# Redesigning a helical minibinder against a HIT domain-containing protein

## The site and the starting design

The most distinctive residue of this site is a phenylalanine on a strand of the target, flanked by a cysteine and a tyrosine. Beside it lie an apolar loop, a short helix that begins near a proline, and a second helix lined with alanines. The target is an alphaproteobacterial HIT domain-containing protein, possibly one domain of a longer chain.

Target sequence: MTKITLNQSLSNNNIDFIDPKLINDCFYVAELELSVVLLMNDCNYPWLILVPRFGQAYDLTDLDYIKQRVLLEEINLCGEFLKENFQVDKLNIASLGNVVKQLHVHVIARSTTDLTFPKPVWGNSTAKPYQANIANKIISDFKEFIKNKIKSNG

The binder is a 92-residue helical minibinder, and it was the first template.

Starting design: HLTKEERKKEIIEEFNKTFFLFKLLSQEVLMNKDFDPEKIKKLYELKDRLKELLEEIKKRLSPEKAEFRKELFKSAEDILKEIEEAKKEAEQ

Modelled complex:
Amino acid sequence: MTKITLNQSLSNNNIDFIDPKLINDCFYVAELELSVVLLMNDCNYPWLILVPRFGQAYDLTDLDYIKQRVLLEEINLCGEFLKENFQVDKLNIASLGNVVKQLHVHVIARSTTDLTFPKPVWGNSTAKPYQANIANKIISDFKEFIKNKIKSNG
Amino acid sequence: HLTKEERKKEIIEEFNKTFFLFKLLSQEVLMNKDFDPEKIKKLYELKDRLKELLEEIKKRLSPEKAEFRKELFKSAEDILKEIEEAKKEAEQ
């Protein structure tokens, strides 16, 4: 079972923390095999972010092929969660990093009726913070989804 | 003996790690409505440490890097106000 933990050491050479802009803008959701999962605090879009726990990575090409495949599997898990829980006409999956250089991958549920479709989410709207109970529900649902995937594959 | 550039990097990294710990603990408190006095005390200790580090950053680094960290510190202050308000509501 995947569990949330706060007892990580600050002395580790691996990344023990997330870039402060990401953590400021997001809710912490869960840890997967490679990545931490965040929820962007913008209720206009169901928007997950994967942050690989590999402290020297800036781009996907900094990961070896094994880590790249694990990351892709985690992207697919996030995409499956979004498709099961939201209206999804298209997933937008991107790694940009012009502002936050730490490697992170966006997985965004888009619908033809969302605020800015068909434009990209970047630069086309102002973030609208979640109500806390709604964000908490999404976080709880994601953790339950992952628990169920572990049981069904095991 | 650390060089000037090594000291600047250390201060920024400590600020970032301290802010990360603050955000994780504060989310736990708010999302779970877990107003444990020891957790709240730790949040104030982390906020005070952020202020100390911000003052060091102001002395040693560019205005742009200081301004960003000032915004993060303001966010930490606002979150503590939110926690105090939520705690008060839970006591009613």

The phenylalanine is the target's Phe27, between Cys26 and Tyr28. Binder helix 1 supplied most of the interface. Its Met31 sat against target Phe27, Ala135 and Asn136, and its Gln27 side chain hydrogen-bonded to the backbone of target Tyr28. Phe19, Phe20, Lys23 and Leu24 continued along the same helix, while Phe68, Leu72 and Ser75 on helix 3 covered the target's Pro20, Lys21 and Asn24.

Structures and outcomes alike were computed, by predicting each complex and judging its binding interface; nothing was measured. Whether any of these designs binds is unknown.

## p.Leu24Phe with p.Gln27Met

This pair was computed to be strongly unfavorable, and the template stayed as it was. In the template, binder Leu24 met target Tyr28, and Gln27 touched target Phe27 and Tyr28 while hydrogen-bonding to the latter's backbone. The variant gave no trustworthy placement, so its new contacts cannot be read. Methionine cannot make the side-chain hydrogen bond of glutamine, which may have contributed, but the two replacements were not separated.

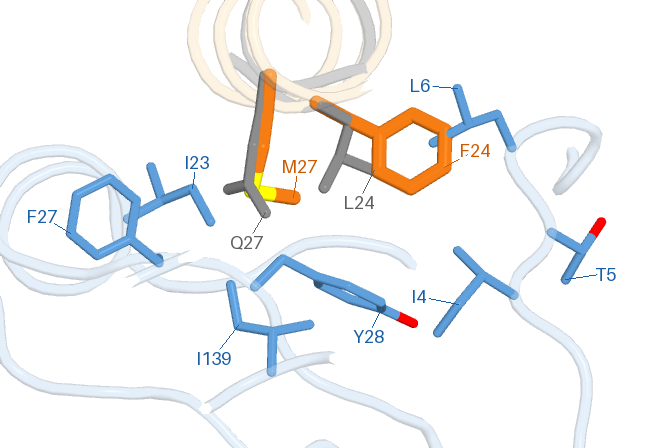
Close-up of p.Leu24Phe and p.Gln27Met laid onto the earlier design's pose, with old side chains gray, new ones orange, and target residues including Phe27 and Tyr28 blue. These views use one predicted model apiece and draw its polar contacts as dashes; some don't hold up in repeat predictions, and the text doesn't count them.

## p.Phe20Ile with p.Leu72Asn

Together these replacements brought a predicted loss, and the template was kept. Binder Phe20 had rested on target Ile18 and Ile23; Ile20 instead met Ile15, Asp16 and Ile23. On helix 3, Leu72 had covered target Pro20 and Asn24, which Asn72 only grazed. Elsewhere, binder Lys23 gained a side-chain hydrogen bond to the backbone of target Cys26, and Leu24 reached Ile15. The polar asparagine probably suited Pro20 less well than leucine, though the pair leaves this unproven.

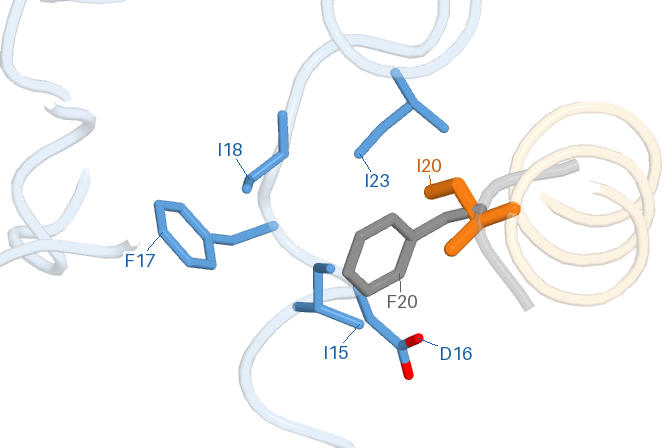
Close-up of p.Phe20Ile with target Ile15, Asp16, Phe17, Ile18 and Ile23.

## p.Leu24Phe with p.Met31His

The variant fell far behind in the prediction, leaving the template unchanged. Binder Leu24 had contacted target Tyr28, and Met31 had lain against Phe27, Ala135 and Asn136. No reliable pose emerged to show what replaced those contacts. Histidine is more polar than methionine, a plausible handicap beside phenylalanine and alanine, but Phe24 was present too.

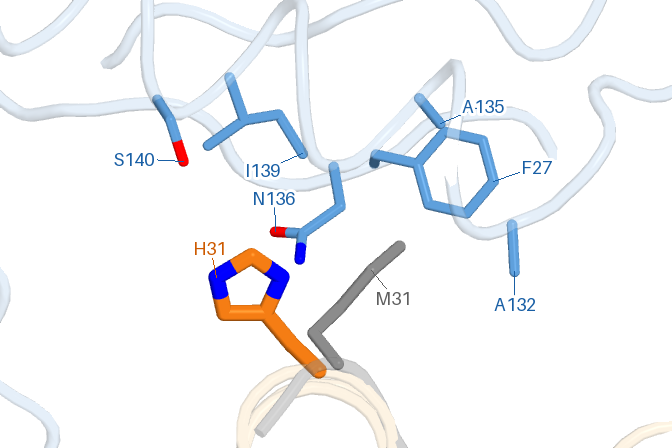
Close-up of p.Met31His laid onto the earlier design's pose, with target Phe27, Ala132, Ala135, Asn136, Ile139 and Ser140.

## p.Asn16Lys with p.Phe20Trp

This double replacement was computed to be unfavorable, so it was not carried forward. Binder Asn16 had touched only target Pro20; Lys16 touched Phe17 and Pro20, and its side chain hydrogen-bonded to the backbone of Asp16. Trp20 exchanged the old contacts with Ile18 and Ile23 for Asn13, Ile15, Asp16 and Ile23. Binder Leu72, however, lost target Pro20. The added contacts do not explain the loss; tryptophan's bulk may have carried a cost they do not show.

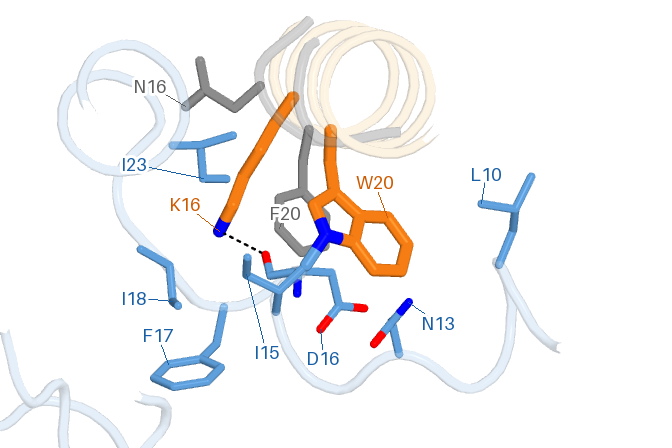
Close-up of p.Asn16Lys and p.Phe20Trp with target Leu10, Asn13, Ile15, Asp16, Phe17, Ile18 and Ile23.

## p.Leu21Trp with p.Glu28Tyr

The pair was predicted to be neutral, and the template stood. Neither Leu21 nor Glu28 of the binder had a steady contact with the target. Trp21 merely brushed target Leu10, and Tyr28 of the binder reached nothing. Large aromatic side chains probably add little where they do not meet the target's surface.

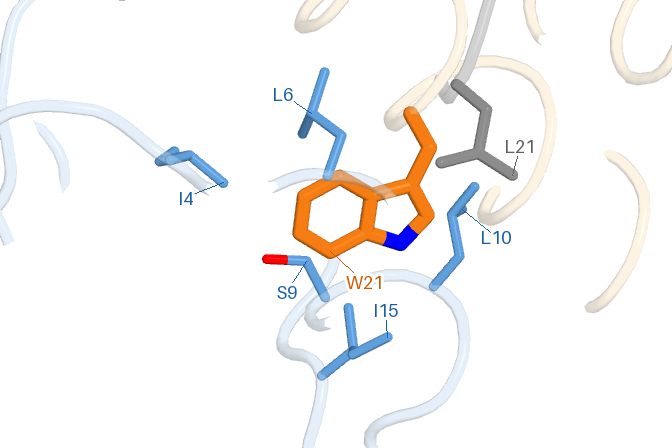
Close-up of p.Leu21Trp with target Ile4, Leu6, Ser9, Leu10 and Ile15.

## p.Phe19Met with p.Lys23Tyr

A large predicted loss followed from this pair, and the template was retained. Both original binder residues had covered target Ile23 and Asn24. The model of the variant was too uncertain to show any successor contacts. The change removed an aromatic ring at 19 and a positive charge at 23; either could have mattered, and nothing here tells them apart.

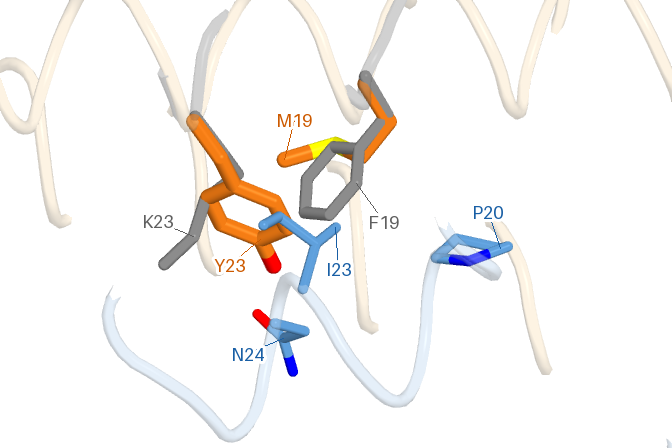
Close-up of p.Phe19Met and p.Lys23Tyr laid onto the earlier design's pose, with target Pro20, Ile23 and Asn24.

## p.Gln27Arg with p.Phe68Tyr

These replacements were computed to be highly unfavorable, and the template did not change. Binder Gln27 had held target Phe27 and Tyr28, including the hydrogen bond to the Tyr28 backbone, while Phe68 had covered Pro20 and Lys21. The variant lacked a dependable pose. Arginine is larger than glutamine and charged, so it may have fitted poorly next to Phe27, but the tyrosine cannot be excluded as the cause.

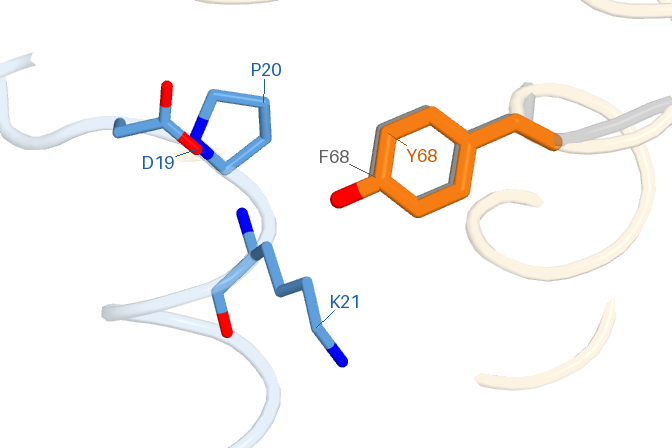
Close-up of p.Phe68Tyr laid onto the earlier design's pose, with target Asp19, Pro20 and Lys21.

## p.Met31Phe

This single replacement came out ahead in the prediction and became the new template. Binder Met31 had touched target Phe27, Ala135 and Asn136. Phe31 kept all three, added Ala132 and Ile139, and its backbone hydrogen-bonded to Asn136. A large, apolar aromatic side chain seems well matched to this mostly apolar patch, and because the edit stood alone, the gain belongs to it.

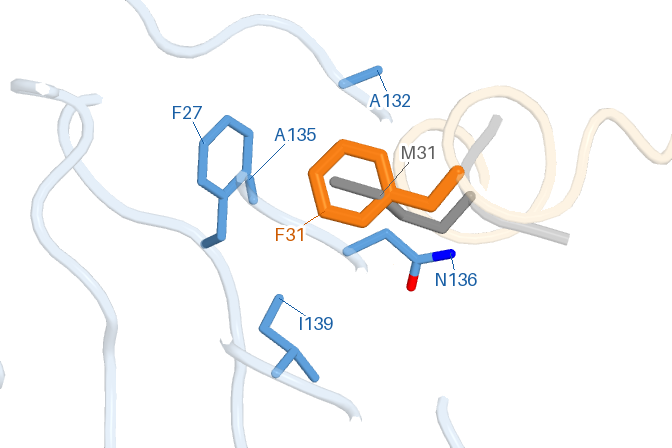
Close-up of p.Met31Phe with target Phe27, Ala132, Ala135, Asn136 and Ile139.

## p.Asn16Ile with p.Phe68Glu

Against the Phe31 template, the pair showed a large predicted loss and was dropped. Ile16 of the binder still touched target Pro20, as Asn16 had. Glu68 kept neither of Phe68's contacts, Pro20 and Lys21, and binder Lys23 lost Asn24. Exchanging an apolar ring for a charged side chain is the likelier source of the loss, though Ile16 was not tested alone.

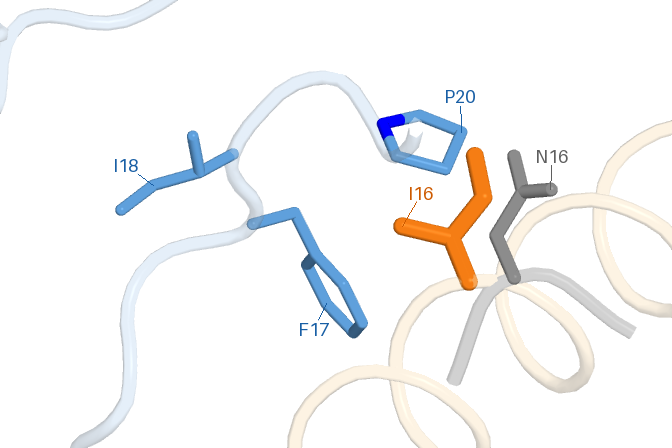
Close-up of p.Asn16Ile with target Phe17, Ile18 and Pro20.

## p.Lys17Arg with p.Phe31Tyr

This variant finished far behind in the prediction, and the template kept Phe31. Binder Lys17 had grazed target Asn13 and Asp16; Arg17 grazed Asp16 and Phe17. Tyr31 held on to Phe27, Ala132 and Ala135 but gave up Asn136, Ile139 and the backbone hydrogen bond to Asn136. Tyrosine's added hydroxyl may be unwelcome in so apolar a patch, although Arg17 shares the uncertainty.

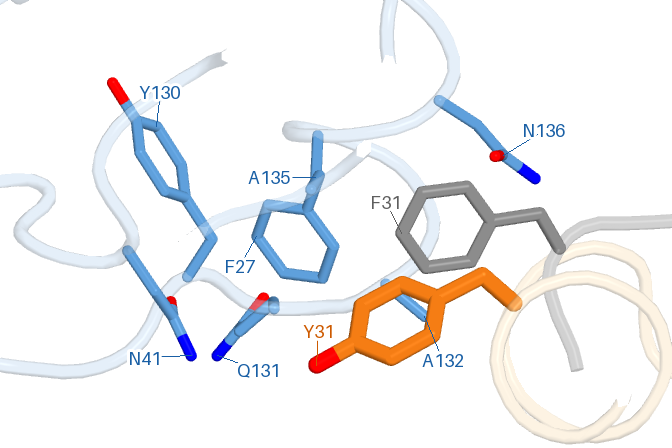
Close-up of p.Phe31Tyr with target Phe27, Asn41, Tyr130, Gln131, Ala132, Ala135 and Asn136.

## p.Phe31Val with p.Leu72Met

The two replacements were computed to be very unfavorable, and the template was left alone. Phe31 had spanned target Phe27, Ala132, Ala135, Asn136 and Ile139, while Leu72 had covered Pro20 and Asn24. No pose was firm enough to show what remained. Valine is apolar but much smaller than phenylalanine, so it probably filled less of the patch; the part played by Met72 is unknown.

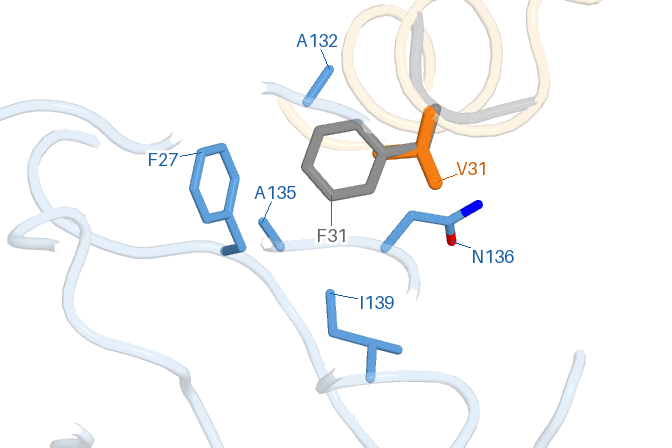
Close-up of p.Phe31Val laid onto the earlier design's pose, with target Phe27, Ala132, Ala135, Asn136 and Ile139.

## p.Phe20Leu with p.Leu46Tyr

The pair delivered a predicted gain and became the new template. In the Phe31 template, binder Phe20 lay against target Ile15, Asp16 and Ile23, and Leu20 met the same three. Position 46, on helix 2, had no steady target contact before or after, and binder Lys23 lost Asn24. The contacts do not account for the improvement. Leucine's smaller size may suit the spot, but Tyr46 could have contributed in some other way.

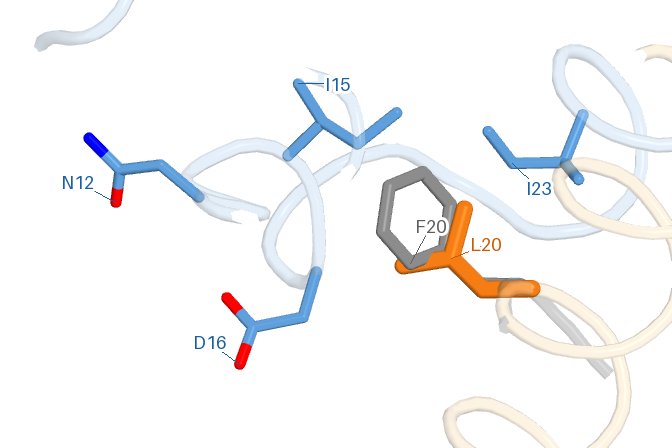
Close-up of p.Phe20Leu with target Asn12, Ile15, Asp16 and Ile23.

## p.Ala86Glu

On its own, this replacement made no real difference in the prediction, and the template remained. Binder residue 86, on helix 3, had no steady contact with the target as alanine or as glutamate. Its distance from the interface probably explains the indifference.

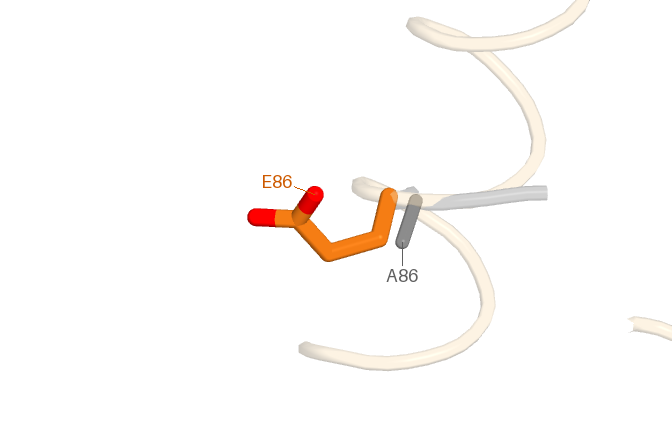
Close-up of p.Ala86Glu, where no target residue is close enough to be drawn.

## p.Phe19His with p.Ser75Asn

The pair was computed to be neutral, so the template was not replaced. His19 of the binder touched target Ile23 and Asn24, just as Phe19 had. Asn75 preserved Ser75's hydrogen bond to Asn24 and also lay against that residue, while binder Lys23 regained contact with it. Both replacements kept the original contacts, which fits the flat result.

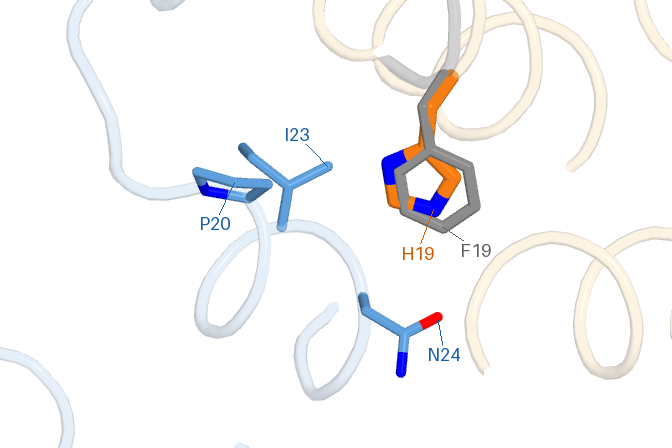
Close-up of p.Phe19His with target Pro20, Ile23 and Asn24.

## p.Phe19His with p.Leu21Asn

Here too the prediction was level with the template, which carried on unchanged. His19 again met target Ile23 and Asn24, and binder Lys23 again recovered Asn24. Position 21 grazed target Asn13 as leucine and as asparagine. So slight a contact probably leaves side-chain polarity with little influence.

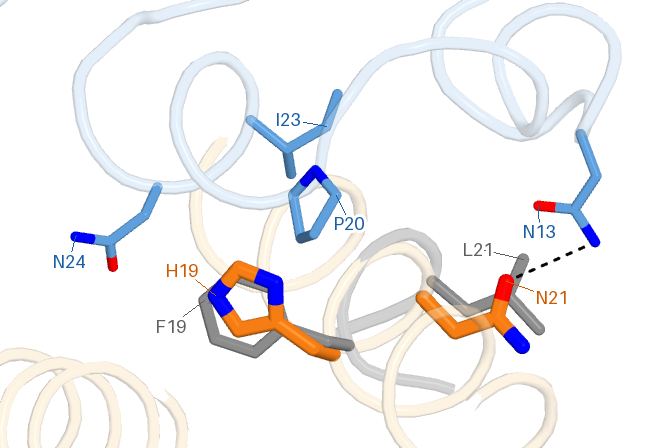
Close-up of p.Phe19His and p.Leu21Asn with target Asn13, Pro20, Ile23 and Asn24.

## p.Leu20Met with p.Phe31Gln

This variant was computed to be severely unfavorable, and the template held. The binder also adopted a different pose. Met20 met target Ile23, Tyr28 and Leu38 rather than Ile15, Asp16 and Ile23. Gln31 left the Phe27 patch; its side chain hydrogen-bonded to the backbones of Tyr130 and Ala132 and touched Gln131. Polar glutamine probably could not replace phenylalanine's apolar contacts, though Met20 changed at the same time.

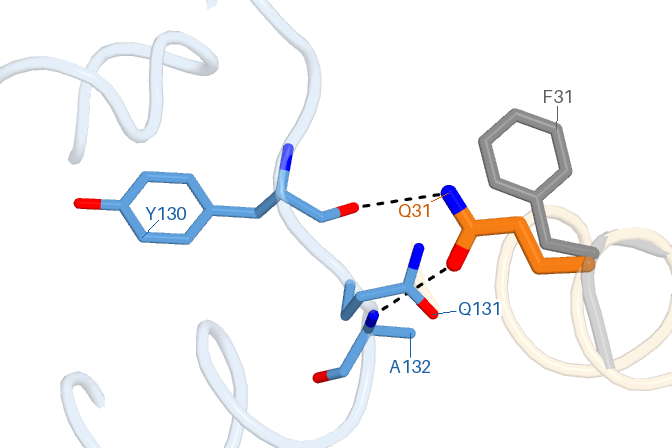
Close-up of p.Phe31Gln, with the old binder laid onto the new pose and target Tyr130, Gln131 and Ala132 drawn.

## The resulting design

The overall best design carried p.Phe20Leu, p.Met31Phe and p.Leu46Tyr, a large predicted gain over the starting point.

Final design: HLTKEERKKEIIEEFNKTFLLFKLLSQEVLFNKDFDPEKIKKLYEYKDRLKELLEEIKKRLSPEKAEFRKELFKSAEDILKEIEEAKKEAEQ

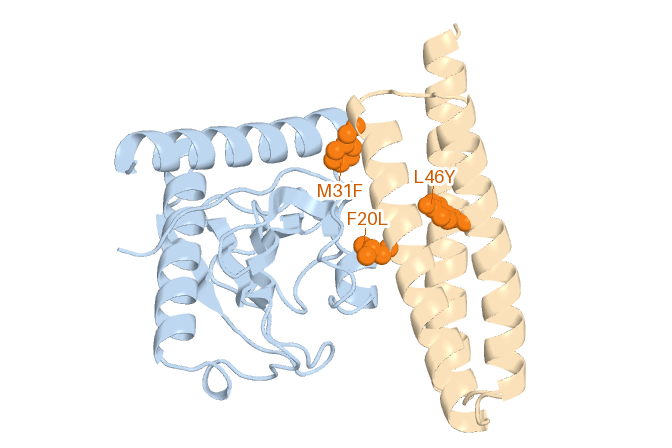
The whole final complex, with the target pale blue, the binder pale orange, and the side chains that differ from the start as orange spheres.

## What this target wants from a binder

The predictions favored a large, purely apolar aromatic at binder position 31, facing target Phe27, Ala132, Ala135, Asn136 and Ile139. Phenylalanine beat methionine in a clean comparison. Variants with histidine, tyrosine, valine or glutamine there all fell far behind, each with a second replacement.

At position 20, beside target Ile15, Asp16 and Ile23, leucine was favored, with the reservation that it arrived with Tyr46. Keeping Leu24, Gln27 and Lys23 was the safer course: every variant that changed one of them lost heavily, always in a pair. Gln27 offers a side-chain hydrogen bond to the backbone of target Tyr28. Position 19 accepted phenylalanine or histidine against target Ile23 and Asn24.

On helix 3, the predictions favored retaining apolar Phe68 and Leu72 near target Pro20, and a small polar residue, serine or asparagine, at 75 to hydrogen-bond with target Asn24. Asn16 is best kept, though its replacements were never isolated. Positions 21 and 86 had little influence. Above all, the predictions advise against polar or undersized side chains facing the Phe27 patch, and against assuming that more contacts mean a better design.